Student: What is the target, and where does the binder sit?

Tutor: It is a gammaproteobacterial exonuclease of the RNase T and DNA polymerase III family, possibly one domain of the full protein. The site spans helices, strands and loops, mixing hydrophobic patches with charged side chains.

Student: Here is the target sequence: MKKERAIFPLERITEILTRPDDFQLIERISLTKAEQTWPLQLSSPIGDELPIVFLDTETTGLSEKNDTIIELGMVRSLYSPSQGCIVSILDVINLYEEPTNPLSKFVKRLTGITDEMLHGKFIDDQLVASWLDNDPMIVAHNAQFDRPFFEKRFTKLKNFSWACSANEVDWKTLGFESYKLEHLLLRLGWFYDGHRAVNDCLSMVWLFHLLPESLLNLLSKSKQKTIVVRAFGAPFSVKDSLKERGYRWNTRINKIKNHWYREIPEKELIKEKKYLDRLYNLGSKHAHYEYKNSRNRFKD

And here is the starting three-helix minibinder: SKENIREMLQDHREDARKIFDKPPKFEEFHEEFEEEFDELFKYIDDNEGKPDDEVEEKVNEFMDRVNRLFRFVGKH

A model of the two together, with the target as the first chain:
């Protein structure tokens, strides 16, 4: 049974003033309020602004092969690459789409979306395309999840630059225990209603606005050219060394053999080849190397 | 070998436990998740005589579902 949100306890003001160190103010992100209008300027423009779109999806399940998008949130913004800041929000949109099959109990619980909310809804492909017509960088707070779903649904929209605010910012080095979006904003004193995908997008904008160093992290990491190193032929006996070094077990790709893989900066390739050769016989020769940039990252 | 397959599955189970023990809203999902792991360990035991590749394929399909669940939970 859902508890109604408590009214702010104004009667406790005297208590708060008496011992302010025992309290924390948590404030609603004003960007998510229904009366908010667009465009909105967050920082002074200097003339170098580039398009950026914050994106979030809700889906019927875990796999783009078997599941579909039911909610798409997008926030069109401008950022300044030289200043490392979000400059403005130009517009926002939240779209629903009815799936072929009724939602599972798990999905309903996790997303708060009902079959009635989706009935008769359909996302217009041309509308989505028009939001991306200036070739923006697309940011999602788990792009590895959202990009495959997005590209499966919008098959003509496949070659954009993507960045991941969860994985391409070193949140731990910035002092956060978790990369979870709600956690990051709560630690900074902010809350939002997560019932709409567009509110996750707006909270990402607010997060980067509050912490410009995190946006600089993202921009720097996104520009790095990387290589996915696939350690084919590695014997089972070396799995703990691979895990310790940062390799993950690939279970998704329909290949003859499953394997360990790791994404590294391009400049570290020679060092990684030496590591593989020390680890197992002809390791660097057996391994495969897949070159990545922001336009082909997060597609698997 | 079947022992290697069990070890990989156990490692994955331990990783998953770290995620599902934290948020209260995923607690009831935890029981269903543990039951699926138990059933898969039993599958490995019951199919000791089958080729390793066949058993490994089924275990990898399950581990792939768990990995996708990590991504899905990570969004929320």
């Amino acid at each position: 049974m859902k508890k109604e949100r408590a009214i702010f306890p104004l009667e406790r003001i005297t208590e708060i003033l008496t011992r302010p160190d025992d309290f924390q103010l948590i404030e609603r992100i004003s960007l998510t309020k229904a009366e908010q209008t667009w465009p909105l300027q967050l920082s002074s423009p200097i003339g170098d602004e580039l398009p950026i779109v914050f994106l979030d999806t809700e889906t019927t399940g875990l796999s783009e092969k078997n599941d579909t998008i039911i909610e798409l949130g997008m926030v069109r913004s401008l950022y300044s690459p030289s200043q490392g800041c979000i400059v403005s929000i130009l517009d926002v949109i939240n779209l629903y789409e009815e799936p072929t099959n009724p939602l599972s109990k798990f999905v309903k619980r996790l997303t708060g979306i009902t079959d009635e909310m989706l009935h008769g809804k359909f996302i217009d492909d041309q509308l989505v395309a028009s939001w991306l017509d200036n070739d923006p960088m697309i940011v999602a707070h788990n792009a590895q999840f959202d990009r495959p779903f997005f590209e499966k649904r919008f098959t003509k929209l496949k070659n954009f630059s993507w960045a991941c605010s969860a994985n391409e910012v070193d949140w731990k080095t910035l002092g956060f225990e978790s990369y979870k979006l709600e956690h990051l904003l709560l630690r900074l004193g902010w809350f939002y209603d997560g019932h709409r995908a567009v509110n996750d997008c707006l909270s990402m904008v607010w997060l980067f606005h509050l912490l410009p160093e995190s946006l600089l992290n993202l921009l720097s990491k996104s520009k790095q050219k990387t290589i996915v190193v696939r350690a084919f032929g590695a014997p089972f006996s070396v799995k703990d060394s691979l895990k310790e070094r940062g390799y993950r077990w690939n279970t998704r790709i329909n290949k003859i053999k499953n394997h360990w893989y790791r994404e590294i900066p391009e400049k570290e390739l020679i060092k990684e080849k030496k590591y593989l050769d020390r680890l197992y016989n002809l390791g660097s020769k057996h391994a495969h190397y897949e070159y990545k940039n922001s336009r082909n990252r997060f597609k698997d | 070998s079947k022992e290697n397959i069990r070890e990989m599955l156990q490692d994955h189970r331990e990783d998953a436990r770290k995620i599902f023990d934290k948020p209260p809203k995923f607690e009831e999902f935890h029981e269903e998740f543990e039951e699926e792991f138990d059933e898969l360990f039993k599958y490995i035991d019951d199919n000791e005589g089958k080729p390793d590749d066949e058993v490994e394929e089924k275990v990898n399909e399950f581990m792939d579902r768990v990995n996708r669940l990590f991504r899905f939970v990570g969004k929320h």

What kind of evidence do we have?

Tutor: Every structure and binding outcome here is a computed prediction, with nothing measured experimentally.

Student: What does R71Y do in the binder's third helix?

Tutor: It is predicted to be advantageous. Binder Arg71 rests against target Gln144 but lies near another positive charge, target Arg252. Tyrosine keeps the Gln144 contact, adds target Phe145, and hydrogen bonds to target Arg248 and, through its backbone, Asn142. A neutral ring with a polar tip probably suits these partly aromatic, partly basic surroundings. This mutant becomes the baseline, the design on which further mutations are made and judged.

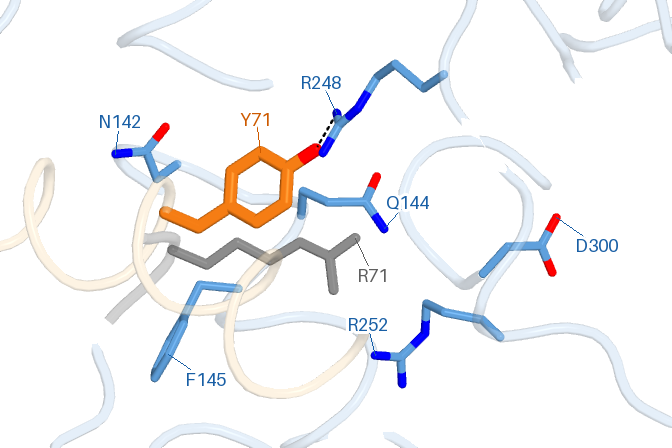
R71Y near target Asn142, Gln144, Phe145, Arg248 and Arg252, with the old side chain gray, the new one orange and target residues blue. Each close-up shows one of several predicted models, with close polar atoms joined by dashes; the text goes by what most predictions agree on, which may be fewer bonds.

Student: What about D11A, in the first helix?

Tutor: Predicted affinity decreases, so the baseline stays. Binder Asp11 forms a salt bridge with target Lys239, whereas alanine only grazes target Lys243. The bridge seems to be worth more than any relief from the nearby negative charge of target Asp240.

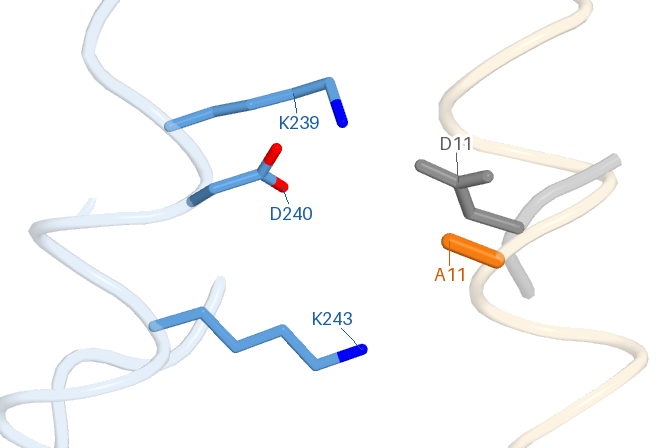
D11A with target Lys239, Asp240 and Lys243.

Student: How does F29L/F72Y fare?

Tutor: It comes out far ahead in the prediction and becomes the baseline. In the binder's second helix, Leu29 meets target Leu62 and Phe106, as phenylalanine does. In the third, Tyr72 keeps target Leu62, Leu110 and Phe145 and adds Phe106. Binder loop residues Lys25 and Phe26 also gain contacts with target Arg109 and Leu110, respectively. The pair may fit this shared hydrophobic patch better, but neither mutation can be credited alone.

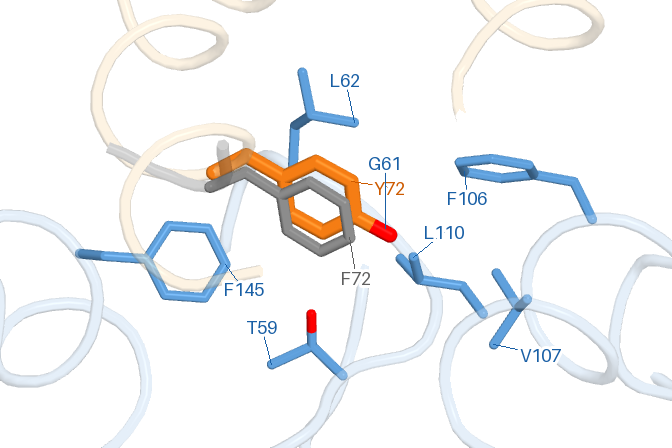
F72Y among target Leu62, Phe106, Leu110 and Phe145.

Student: And M8F/R68I?

Tutor: That mutant is expected to reduce affinity sharply, and is set aside. In the first helix, binder Phe8 touches the same target residues as methionine: Phe236, Trp249 and Trp260. In the third, binder Arg68 hydrogen bonds to the target backbone at Leu62, Gln144 and Phe145. Isoleucine still nestles there, but its side chain cannot donate hydrogen bonds. Their loss is a plausible cause, though the bulkier Phe8 could contribute.

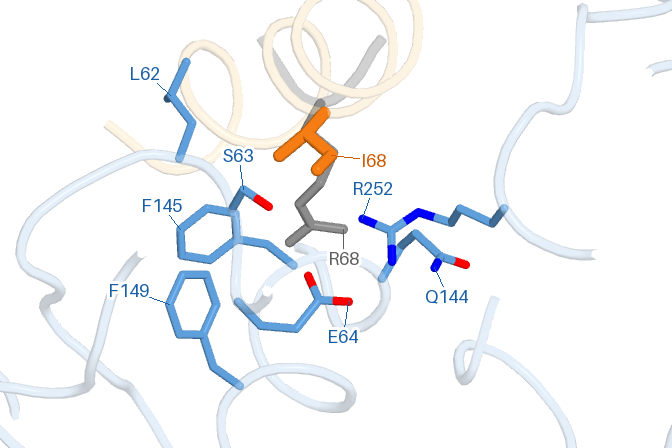
R68I beside target Leu62, Ser63, Gln144, Phe145 and Arg252.

Student: What happens with E28G/F33I, both in the second helix?

Tutor: It is predicted to be severely damaging, so the baseline holds. Binder Glu28 leans on target Phe106 and forms a salt bridge with Arg109, while binder Phe33 just brushes target Leu62. Neither replacement keeps a lasting contact, and binder Lys25 loses its backbone hydrogen bond to Arg109. Glycine may also loosen the helix, although the two mutations' effects cannot be separated.

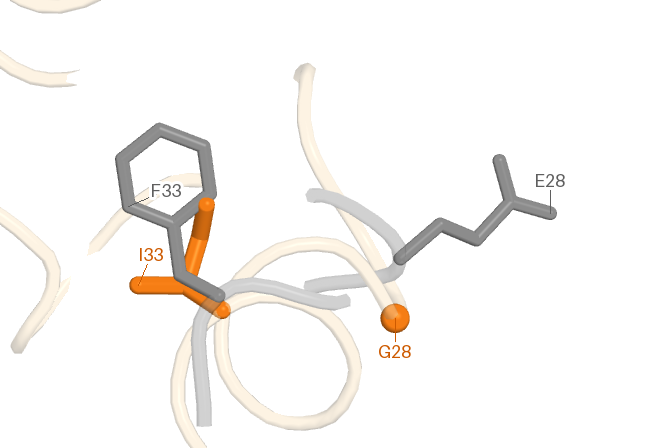
E28G/F33I, with the old binder laid onto the new pose and no target residue close enough to draw.

Student: How about D64L/V73L, in the third helix?

Tutor: This mutant falls far behind in the prediction and is dropped. Binder Asp64 hydrogen bonds to target Ser63 and pairs with the charge of Arg252. Leucine does neither, and lies against target Thr251. Binder position 73 hardly reaches target Lys180 with either side chain, so the lost polar contacts at 64 are the likelier explanation.

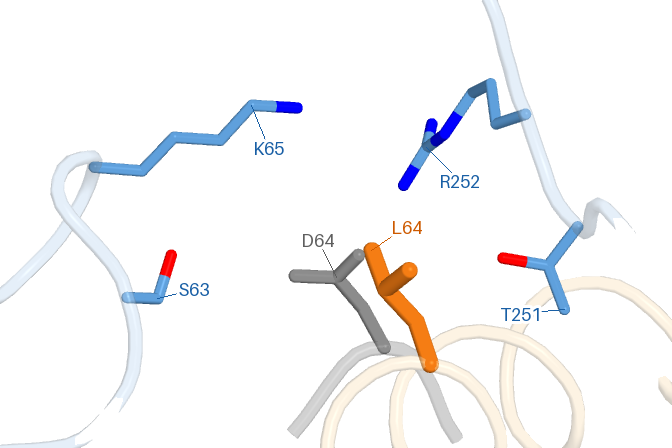
D64L with target Ser63, Lys65, Thr251 and Arg252.

Student: What is the outcome for N4L/E28M?

Tutor: It is expected to hurt, and is not kept. In the first helix, binder Leu4 retains asparagine's contact with target Phe236 and adds Trp249. Binder Met28 lies against target Lys105 and Phe106 but gives up glutamate's salt bridge to Arg109. Both mutants lacking Glu28 fare worse, suggesting that its charge matters, though each carries another mutation.

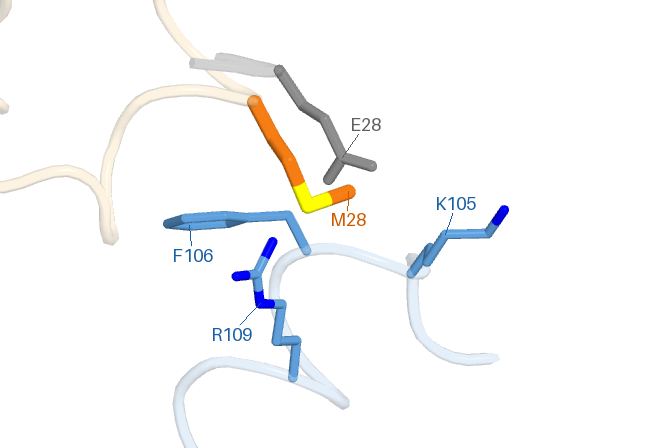
E28M beside target Lys105, Phe106 and Arg109.

Student: What does E61P/F70P do?

Tutor: Predicted affinity increases, making this the new baseline. Both positions lie in the binder's third helix. Neither glutamate nor proline at 61 holds a target contact. Binder Phe70 skims target Tyr179, and Pro70 skims both Tyr179 and Asn142. Elsewhere, binder Tyr72 gains a contact with target Gly61. These small changes do not explain the result, and since proline usually disrupts helices, it makes a poor general rule.

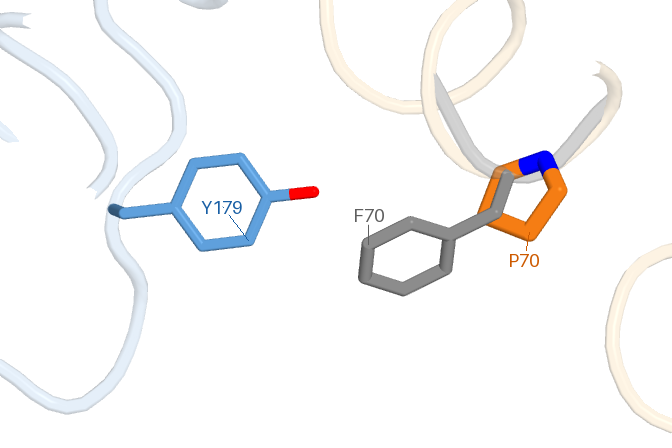
F70P near target Tyr179.

Student: And Q10E/G49D?

Tutor: It is predicted to be tolerated, with no clear change, so the baseline stays. Binder position 10, in the first helix, and position 49, in a loop, make no persistent target contact before or after. The new charges presumably have little to act on.

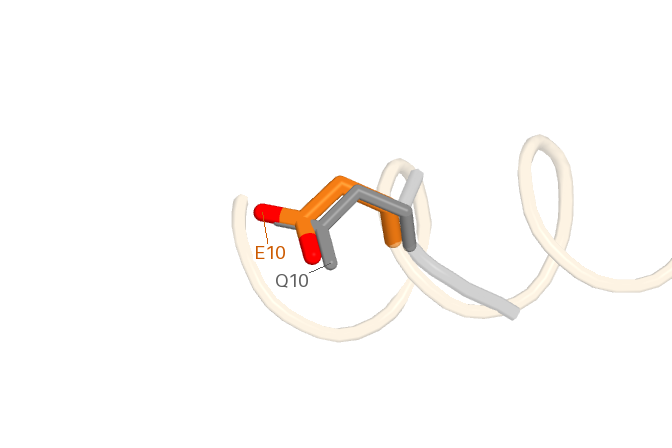
Q10E, with no target residue close enough to draw.

Student: How does M8I/V73D compare?

Tutor: It comes out about level in the prediction and is not carried forward. Binder Ile8 keeps methionine's contacts with target Phe236, Trp249 and Trp260 and adds Lys239, suggesting that this aromatic patch accepts another hydrophobic shape. Binder Asp73 turns a glancing contact with target Lys180 into a salt bridge. However, binder Lys25 now sits near that same positive charge, which may offset any gain.

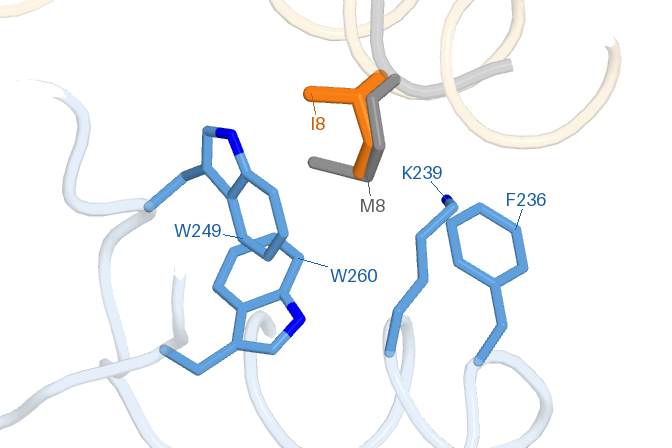
M8I against target Phe236, Lys239, Trp249 and Trp260.

Student: What about L29F/Y71R, which restores two starting residues?

Tutor: Predicted affinity decreases, so the baseline keeps Leu29 and Tyr71. Either residue at binder position 29 touches target Leu62 and Phe106. Binder Arg71 makes hydrogen bonds to the target backbone at Gln144 and Asp300, but loses tyrosine's contacts with target Arg248. Binder Asp64 also loses its salt bridge to target Arg252. This agrees with the earlier preference for tyrosine at 71, though Phe29 may share the cost.

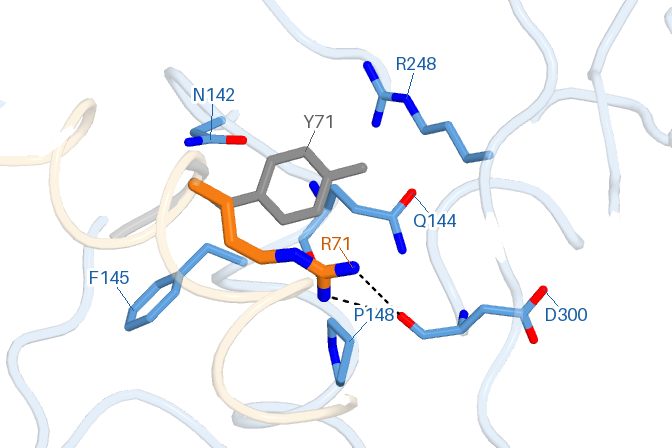
Y71R among target Asn142, Gln144, Phe145, Arg248 and Asp300.

Student: What happens with N4L/V73E?

Tutor: Expected affinity is essentially unchanged, and the baseline stands. Binder Leu4 again adds target Trp249, and Glu73 forms a salt bridge with target Lys180. Meanwhile, binder Met8 loses target Phe236, and Asp11 trades target Lys239 for Lys243, so gains and losses may cancel. Tolerance of Leu4 here hints that E28M is the costly half of N4L/E28M.

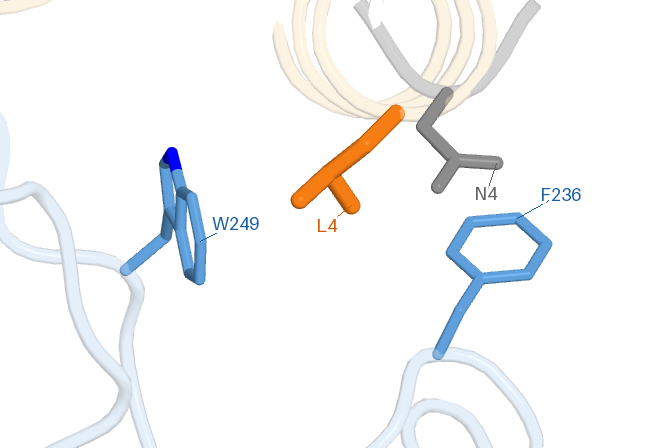
N4L beside target Phe236 and Trp249.

Student: How does E7R/K25Y fare?

Tutor: It is predicted to be tolerated without advantage, and is not adopted. In the first helix, binder Arg7 still touches target Phe236 but lacks glutamate's salt bridge to Lys239. In the loop, binder Tyr25 gives up lysine's backbone hydrogen bond to target Arg109 and its contact with Leu110. Those interactions appear dispensable, though the contacts alone do not show why.

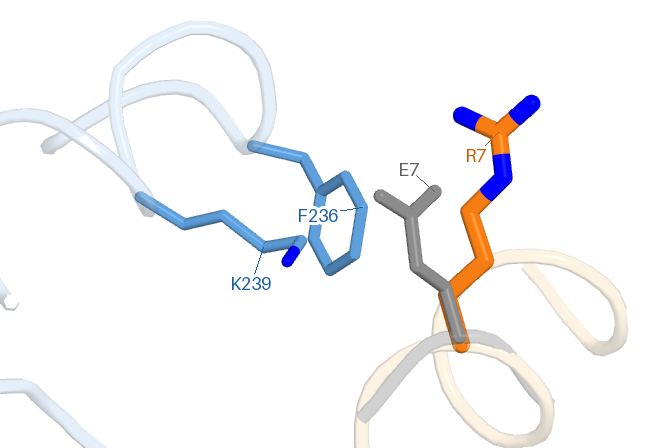
E7R with target Phe236 and Lys239.

Student: And F26T/M63K?

Tutor: It comes out behind in the prediction, leaving the baseline in place. Binder Phe26 reaches from its loop onto target Phe106 and Leu110, while threonine only brushes Phe106. In the third helix, binder Met63 rests on target Thr251, while lysine merely grazes Thr251 and Trp249. Both mutations reduce nonpolar contact, and either could be responsible.

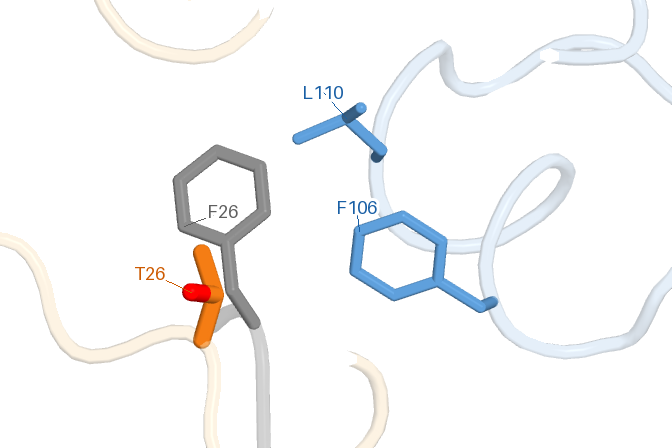
F26T near target Phe106 and Leu110.

Student: Which design is best overall?

Tutor: The one carrying F29L/E61P/F70P/R71Y/F72Y. It comes out far ahead of the start in the prediction, with a confidently modelled interface.

Its sequence is: SKENIREMLQDHREDARKIFDKPPKFEELHEEFEEEFDELFKYIDDNEGKPDDEVEEKVNPFMDRVNRLPYYVGKH

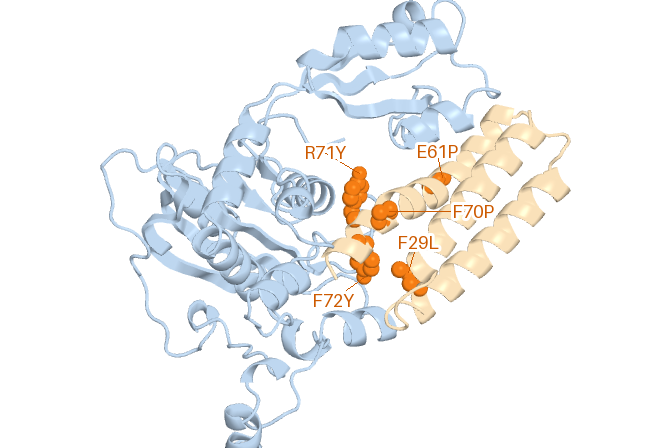
The whole final complex, with the target pale blue, the binder pale orange and side chains that differ from the start as orange spheres.

Student: So what does this target want from a binder?

Tutor: The predictions favor tyrosine over arginine at binder position 71, beside target Phe145 and Arg248, and aspartate over alanine at 11, facing target Lys239. Those preferences rest on single mutations, while the others are inferred from pairs.

On the hydrophobic patch formed by target Leu62, Phe106 and Leu110, they favor binder Leu29 and Tyr72 together, alongside Phe26. Methionine or isoleucine at binder position 8 suits the target's aromatic cluster around Trp249, and binder Met63 suits target Thr251. Charged residues are favored where they have partners: binder Glu28 with target Arg109, binder Asp64 with target Arg252, and binder Arg68 with the target backbone. The prolines at 61 and 70 are favored as a pair, for unclear reasons.

The predictions argue against swapping those charged anchors for nonpolar residues, or replacing Phe26 and Met63 together with polar ones. Mutants that add a salt bridge at binder position 73, or charges away from the interface, show no predicted benefit.